User: A histidine sits beside a proline in a loop of my target, the putative quinol monooxygenase YgiN from Planctomycetia, and a nanobody is modelled against that loop.

Target sequence: MIHVIATITLHPGVREPYLEVFRWVTPLVRAEAGCIEYQATIDVPTTIAVQDGPHDNVVTVVEKWESVEALYAHSATSHMTEYREKVKNFVTGVKLVVSQAAF

Starting nanobody: QVQLVESGGGLVQAGGSLRLSCAASGFTVSNKYMGWYRQAPGKQRELVAAIFPGDVTLYADFVEGRFTISRGNAKNTVYLQMNSLSVEDTAVYYCATTLKKSSYDRETYWGQGTQVTVSS

Backbone model:
Amino acid sequence: MIHVIATITLHPGVREPYLEVFRWVTPLVRAEAGCIEYQATIDVPTTIAVQDGPHDNVVTVVEKWESVEALYAHSATSHMTEYREKVKNFVTGVKLVVSQAAF
Amino acid sequence: QVQLVESGGGLVQAGGSLRLSCAASGFTVSNKYMGWYRQAPGKQRELVAAIFPGDVTLYADFVEGRFTISRGNAKNTVYLQMNSLSVEDTAVYYCATTLKKSSYDRETYWGQGTQVTVSS
Repeated sequence: MIHVIATITLHPGVREPYLEVFRWVTPLVRAEAGCIEYQATIDVPTTIAVQDGPHDNVVTVVEKWESVEALYAHSATSHMTEYREKVKNFVTGVKLVVSQAAF
Repeated sequence: QVQLVESGGGLVQAGGSLRLSCAASGFTVSNKYMGWYRQAPGKQRELVAAIFPGDVTLYADFVEGRFTISRGNAKNTVYLQMNSLSVEDTAVYYCATTLKKSSYDRETYWGQGTQVTVSS
């Protein structure tokens, strides 16, 4: 089992149309073999001094996959190809963390 | 050095028109993200219109077909044509771009703004 954290950075003010595309793709991804968890999240304001943000132009995608092979298959799906085309104008950056339990 | 300078604001009667200009320096506007934003007193800055690579456009719902974003690539300038203005359009209007800062970083650059005031 692996954890994936994707940080999606957007142009200012386009988060809502971006999330509409993400809402469409989410059930398709959740039906993929090896998908355990797949959820777009937005920043919550807190008083925690070390919090990075909140940022109103960021979406953090929280994922769990059975294996790295399932993750590779995910990125090759036709719905992910369509997703990337639909959001290409909104997205300014993507950062990906892929990790496993340390113990 | 990236700079954006807005102009063309002013006082206009309701129902009137204005054309805003955003002159860019330090980069070329062709095939770049360019956005117009506005901020009314006591409100948060909000997107008005955007133009993307390939000249794809996006307008906020409140625009209701009244505004048009365009590029003047020869003048390195982005425009906002505003028609059928109402008092609710009174705000400071800003242009912005998001440019690559490094392989993994983008930065949004803002102009200083131009005041639009619509009188009844």

How do the two meet?

Expert: Every structure here, and every gain or loss in binding, is a computational estimate rather than a measurement. Numbering runs sequentially along each chain, not by an antibody scheme. The nanobody contacts the target's His11 and Pro12 in that loop, Asn89 and Phe90 in a helix, and Thr92 in a strand. All three of its binding loops, the CDRs, take part. From its framework, Tyr37 and Trp110 lie against target Pro12, and Tyr37 also hydrogen-bonds to that proline's backbone. Each round is compared with the parent, the best design so far.

User: Binder Tyr33, in CDR1, rests against target His11. Is Y33H affinity-enhancing, affinity-reducing or affinity-neutral?

Expert: Affinity-reducing, by prediction. No reliable bound arrangement emerges, so the new contacts are unknown. Histidine's smaller, more polar ring may cover target His11 less well.

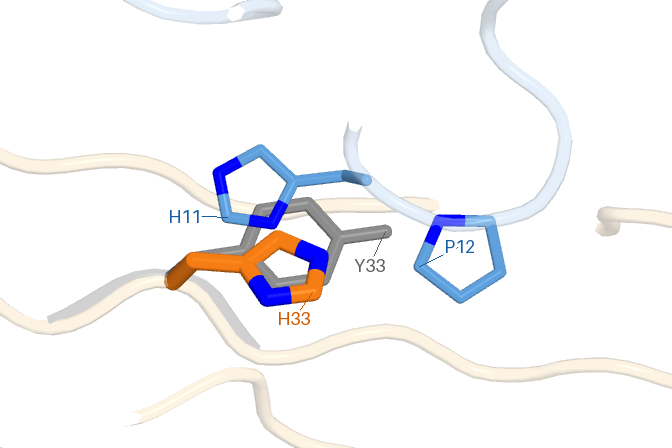
Y33H beside target His11 and Pro12, with the old side chain gray, the new one orange and target residues blue. Here and below, any dashes link polar atoms that lie close in one sampled model; the text counts only contacts that most of the models share.

User: Binder Phe52, in CDR2, contacts target Asn89 and Phe90. Binder Thr98, in CDR3, hydrogen-bonds to target His11 and touches both it and Thr92. Are F52M and T98S together likely to make the binder stickier?

Expert: No, it is predicted to be far less sticky, and its placement is uncertain. Losing a rigid ring and a methyl group could loosen the packing, but the two effects cannot be separated.

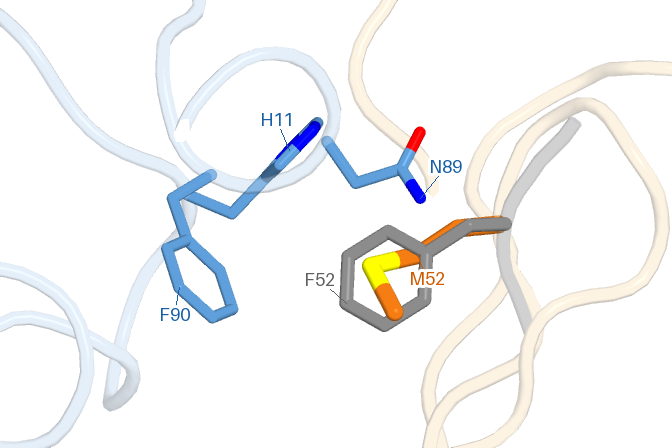
F52M, overlaid on the parent's pose, with target His11, Asn89 and Phe90.

User: Is Y33I, replacing the ring that lies on target His11, tolerated without loss of affinity?

Expert: No, much of the predicted affinity is lost. The complex cannot be modelled with confidence. Isoleucine is hydrophobic but branched, and probably cannot stand in for a flat aromatic face.

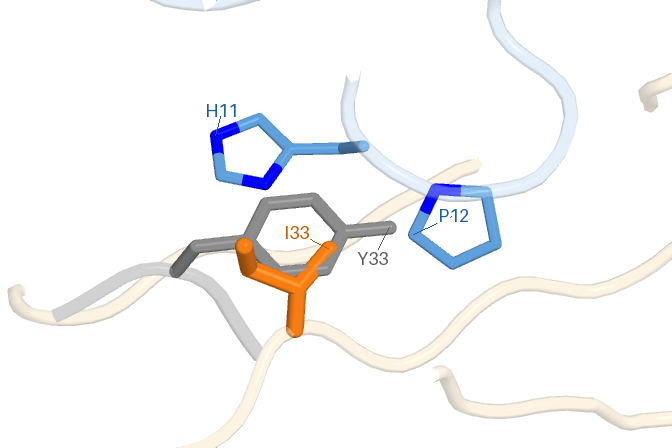
Y33I near target His11 and Pro12.

User: F52Y adds a hydroxyl to the ring touching target Asn89 and Phe90. What consequence does that have?

Expert: Computed binding becomes much weaker. There is no dependable structure to show why, though the hydroxyl may lack room or a hydrogen-bond partner.

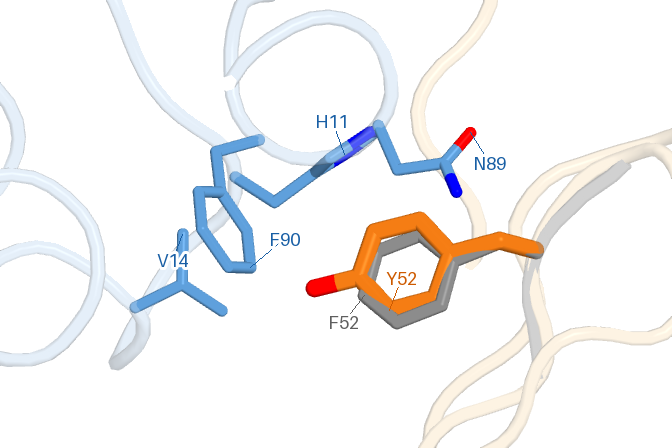
F52Y, overlaid on the parent's pose, among target His11, Val14, Asn89 and Phe90.

User: T98N replaces the threonine that hydrogen-bonds to target His11. Is binding preserved?

Expert: No, it is predicted to fall sharply, and the binder's position is unresolved. Asparagine can also form hydrogen bonds, so that ability alone seems insufficient here.

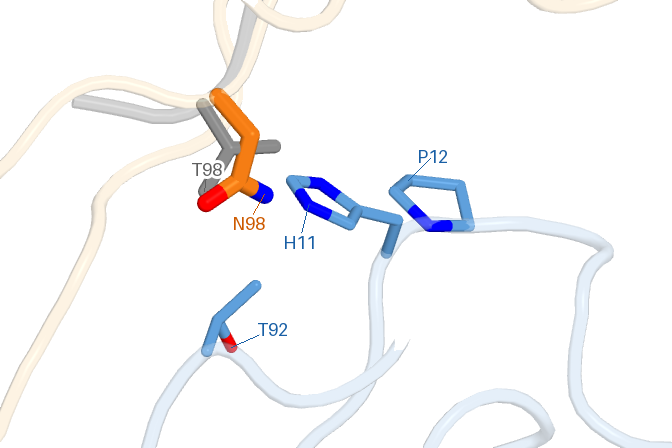
T98N with target His11, Pro12 and Thr92.

User: How would you categorise Y33L, which puts leucine where tyrosine meets target His11?

Expert: As strongly affinity-reducing in the prediction, with no trustworthy contacts to inspect. Leucine fares like isoleucine, suggesting that ring shape matters beyond simple hydrophobicity.

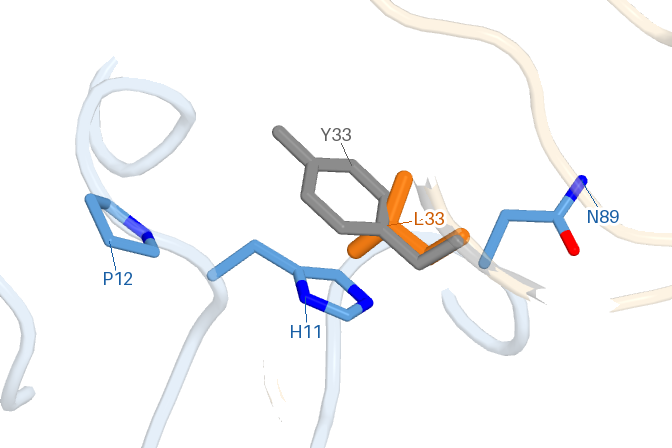
Y33L, superimposed on the parent's pose, near target His11, Pro12 and Asn89.

User: Is F52K, at the contact with target Asn89 and Phe90, likely to make the binder stickier?

Expert: No, it is expected to be much less sticky. No clear binding mode appears. A flexible, charged lysine is plausibly a poor neighbour for the target's nonpolar Phe90.

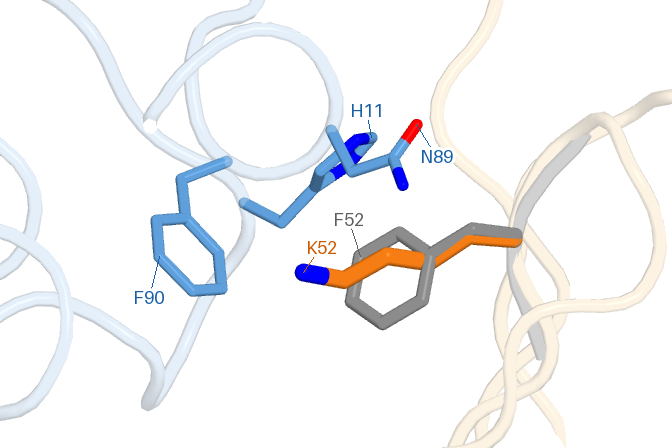
F52K, superimposed on the parent's pose, with target His11, Asn89 and Phe90.

User: Binder Arg106, in CDR3, lies along target Thr92 and hydrogen-bonds to its backbone. Is R106S tolerated together with T98Y, which replaces target His11's hydrogen-bond partner?

Expert: No, computed affinity drops steeply, and the interface is uncertain. Tyrosine may crowd the site, while serine is probably too short to reach the target's backbone. This round alone cannot apportion the loss.

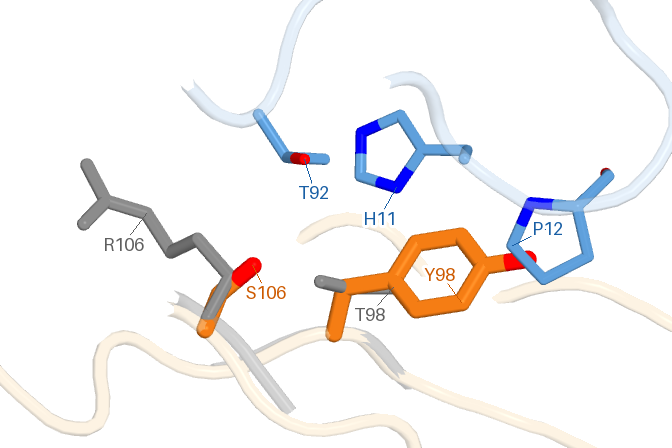
T98Y and R106S, overlaid on the parent's pose, with target His11, Pro12 and Thr92.

User: What consequence do T98I and R106I have, changing those same contacts with target His11 and Thr92?

Expert: Binding is predicted to become far weaker, with no reliable placement. Isoleucine side chains can make neither of the parent's hydrogen bonds there, and either loss could matter.

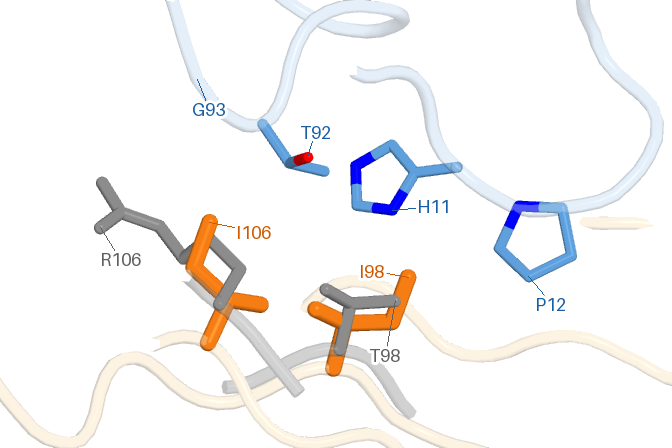
T98I and R106I near target His11, Pro12, Thr92 and Gly93.

User: Is binding preserved with T98Y alone, replacing the threonine against target His11 and Thr92?

Expert: No, predicted binding is reduced, though less severely than with R106S added. The contacts remain unclear, but the comparison suggests that binder Arg106 contributes, at least alongside this tyrosine.

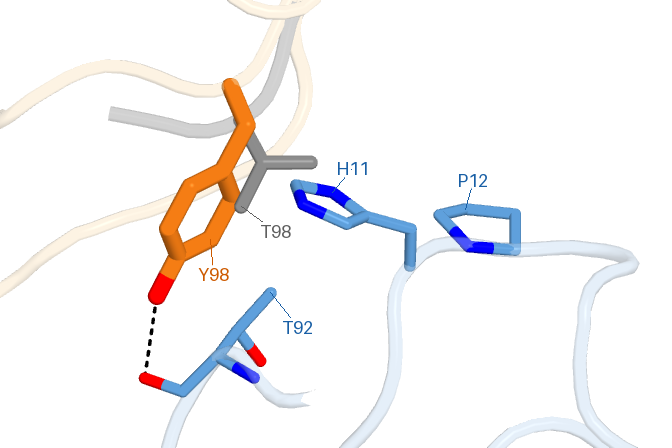
T98Y beside target His11, Pro12 and Thr92.

User: Categorise Y33D, which swaps the ring on target His11 for a carboxylate.

Expert: Strongly affinity-reducing, as computed. No convincing complex forms in the model. Aspartate can pair with histidine, but from this position it probably cannot make up for the lost ring.

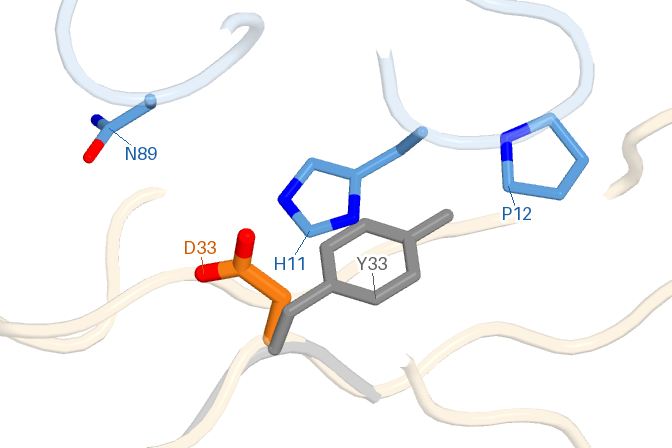
Y33D, laid onto the parent's pose, with target His11, Pro12 and Asn89.

User: Is Y33K, bringing a positive charge to that same contact with target His11, likely to make the binder stickier?

Expert: No, the prediction is far less sticky, again without a dependable structure. Both charges and both aliphatic replacements fare badly, while histidine costs less, which points to a preference for an aromatic ring.

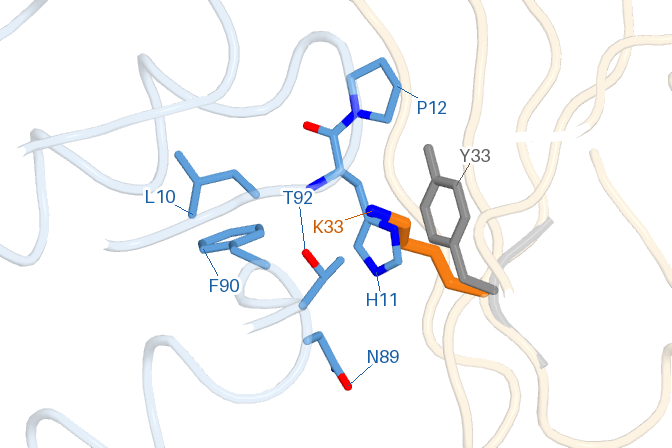
Y33K, laid onto the parent's pose, among target Leu10, His11, Pro12, Asn89, Phe90 and Thr92.

User: T98D puts an acid in place of the threonine touching target His11 and Thr92. Is it tolerated without loss of affinity?

Expert: Yes, and predicted affinity even improves, so T98D is carried into the parent. Binder Asp98 keeps the hydrogen bond and packing with target His11, and touches Pro12 instead of Thr92. Binder Tyr33 now also meets target Pro12 and hydrogen-bonds to its backbone. In exchange, binder Arg106 loses its hydrogen bond, and binder Trp110 leaves the proline.

A compact carboxylate may accept a stronger hydrogen bond from the histidine, especially if that ring is partly protonated. This would explain why asparagine, similar in size but neutral, does not substitute.

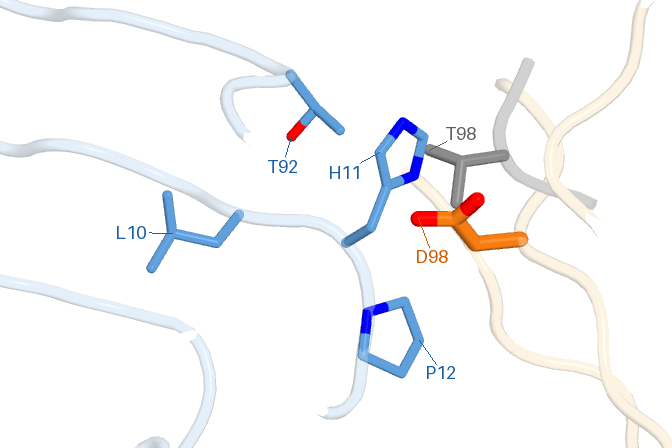
T98D with target Leu10, His11, Pro12 and Thr92.

User: In this parent, binder Phe52 touches target His11, Asn89 and Phe90, and binder Arg106 still rests on target Thr92. What consequence do F52V and R106Y have?

Expert: Modelled binding becomes much weaker, and the geometry is unresolved. Valine may be too small to span the phenylalanine's contacts, though replacing the arginine could also be responsible.

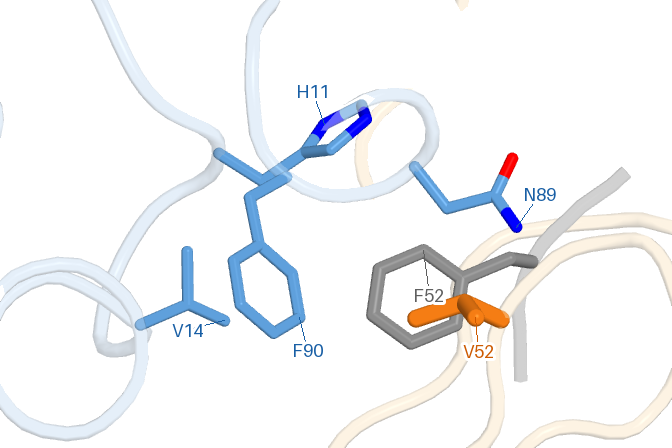
F52V among target His11, Val14, Asn89 and Phe90.

User: Is binding preserved with F52H and D98S, which change the ring beside target Phe90 and the acid bonded to target His11?

Expert: No, it is greatly reduced in the prediction, and no contacts can be assigned. A more polar ring, the missing carboxylate or both could account for that.

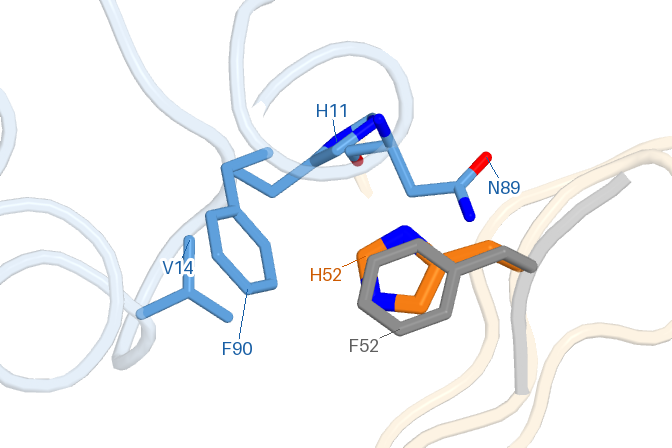
F52H, overlaid on the parent's pose, with target His11, Val14, Asn89 and Phe90.

User: Binder Tyr33 contacts target His11 and Pro12, while binder Pro53, in CDR2, only grazes target Asn89. How would you categorise Y33S with P53D?

Expert: The pair is predicted to be strongly affinity-reducing, with no settled binding mode. Losing the aromatic ring fits earlier rounds, but the new aspartate's share is unknown.

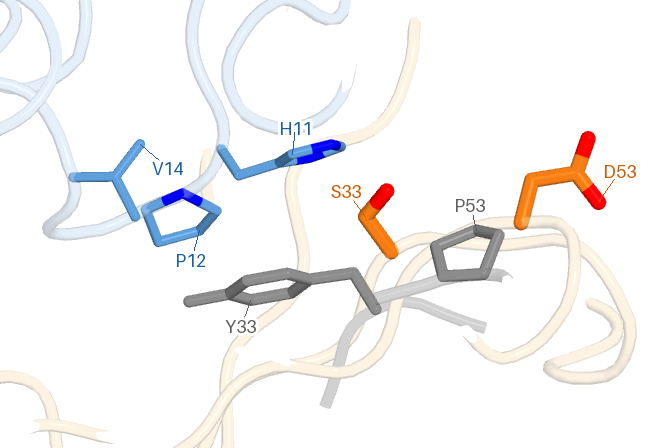
Y33S and P53D near target His11, Pro12 and Val14.

User: Y33L and D98I replace two residues that each touch target His11 and Pro12. Is the binder likely to be stickier?

Expert: No, it is computed to be far less sticky. Its placement is unreliable, but neither new side chain can hydrogen-bond, and the ring and the charge are both gone, which probably loosens the hold on the loop.

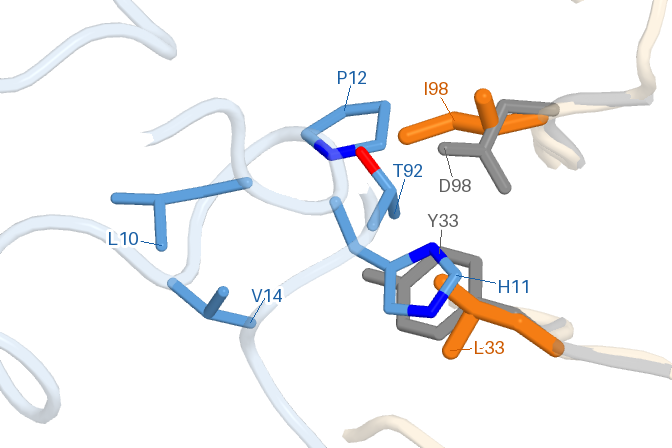
D98I and Y33L, laid onto the parent's pose, with target Leu10, His11, Pro12, Val14 and Thr92.

User: Binder Leu58, in CDR2, only brushes target Val14, Pro17 and Phe90, much as binder Pro53 brushes target Asn89. Are P53S and L58Y tolerated together?

Expert: Yes, and modelled affinity improves, so both join T98D in the parent. Binder Tyr58 sits against target Pro17, while binder Ser53 makes no consistent target contact. Binder Tyr33 stops packing against target Pro12 but keeps its hydrogen bond there. Aromatic rings often pack well on proline, making the new tyrosine a plausible source of the gain. However, serine might alter the shape of CDR2, and neither edit is tested alone.

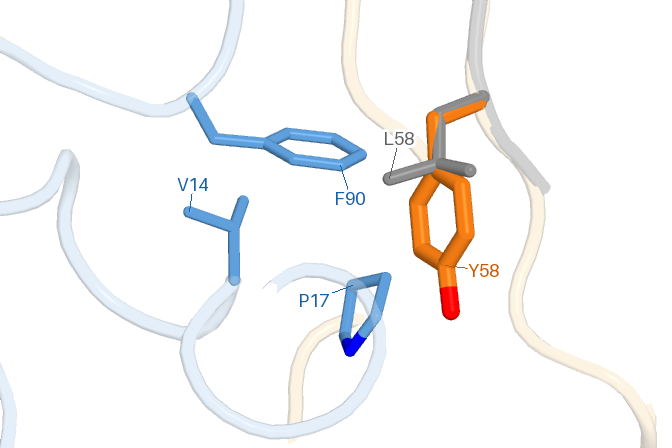
L58Y beside target Val14, Pro17 and Phe90.

User: Binder Tyr33 now lies on target His11 and hydrogen-bonds to the backbone of target Pro12. Is binding preserved in the Y33F variant?

Expert: Preserved and improved, by prediction, so Y33F is kept. Binder Phe33 gives up the hydrogen bond and packs against both His11 and Pro12 of the target. The six-membered ring appears to be what counts, and removing the hydroxyl may let it settle closer or avoid the cost of burying a polar group.

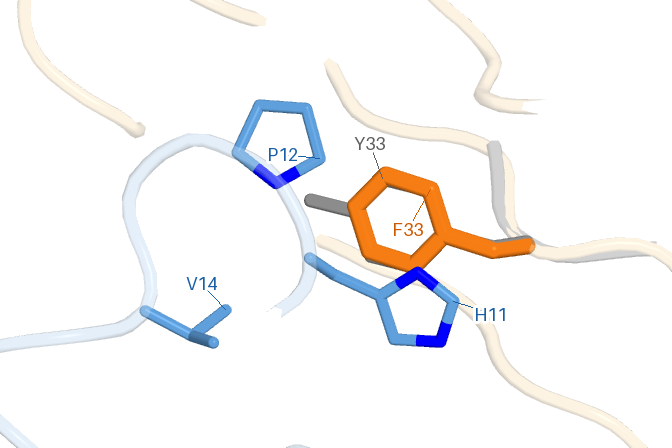
Y33F with target His11, Pro12 and Val14.

User: Which design ranks best overall?

Expert: The one carrying Y33F, P53S, L58Y and T98D. Its predicted binding is far better than the starting nanobody's, and its interface is modelled with confidence.

Its sequence: QVQLVESGGGLVQAGGSLRLSCAASGFTVSNKFMGWYRQAPGKQRELVAAIFSGDVTYYADFVEGRFTISRGNAKNTVYLQMNSLSVEDTAVYYCATDLKKSSYDRETYWGQGTQVTVSS

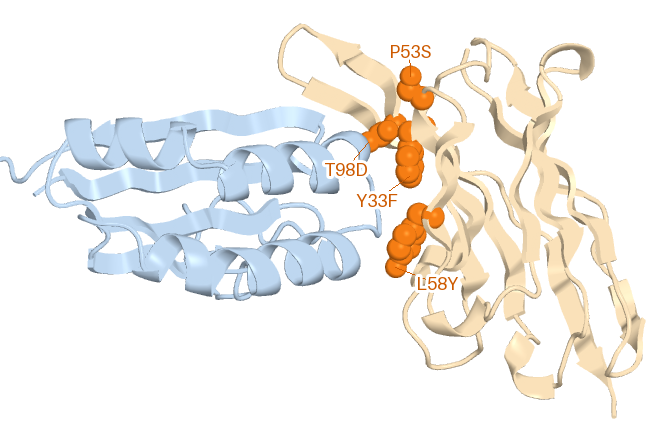
The whole final complex, with the target pale blue, the binder pale orange and the side chains that differ from the start as orange spheres.

User: What does this target want from a binder?

Expert: The predictions favour surrounding the target's His11 and Pro12 with aromatic rings and one well-placed acid. At binder position 33, phenylalanine does best, followed by tyrosine. At position 98, aspartate is the preferred hydrogen-bond partner for the histidine. At position 52, phenylalanine bridges target His11, Asn89 and Phe90, and every variant replacing it ranks far lower.

Tyrosine at binder position 58, favoured together with serine at 53, extends the final interface over target Pro17 and Phe90. Binder Arg106 seems worth keeping against target Thr92. Binder Tyr37 and Thr108 also hold target Pro12, and binder Leu47 meets target Gly13, though no edit tests these three. Binder Asp61 sits near the like-charged target Glu20, a possible repulsion that is also untested.

The predictions argue against aliphatic or charged side chains, or histidine, at binder position 33, against lysine or even an added hydroxyl at 52, and against asparagine or bulky tyrosine at 98. They also suggest judging hydrogen bonds one by one, since two of the favoured edits each give one up while packing around the target's loop shifts.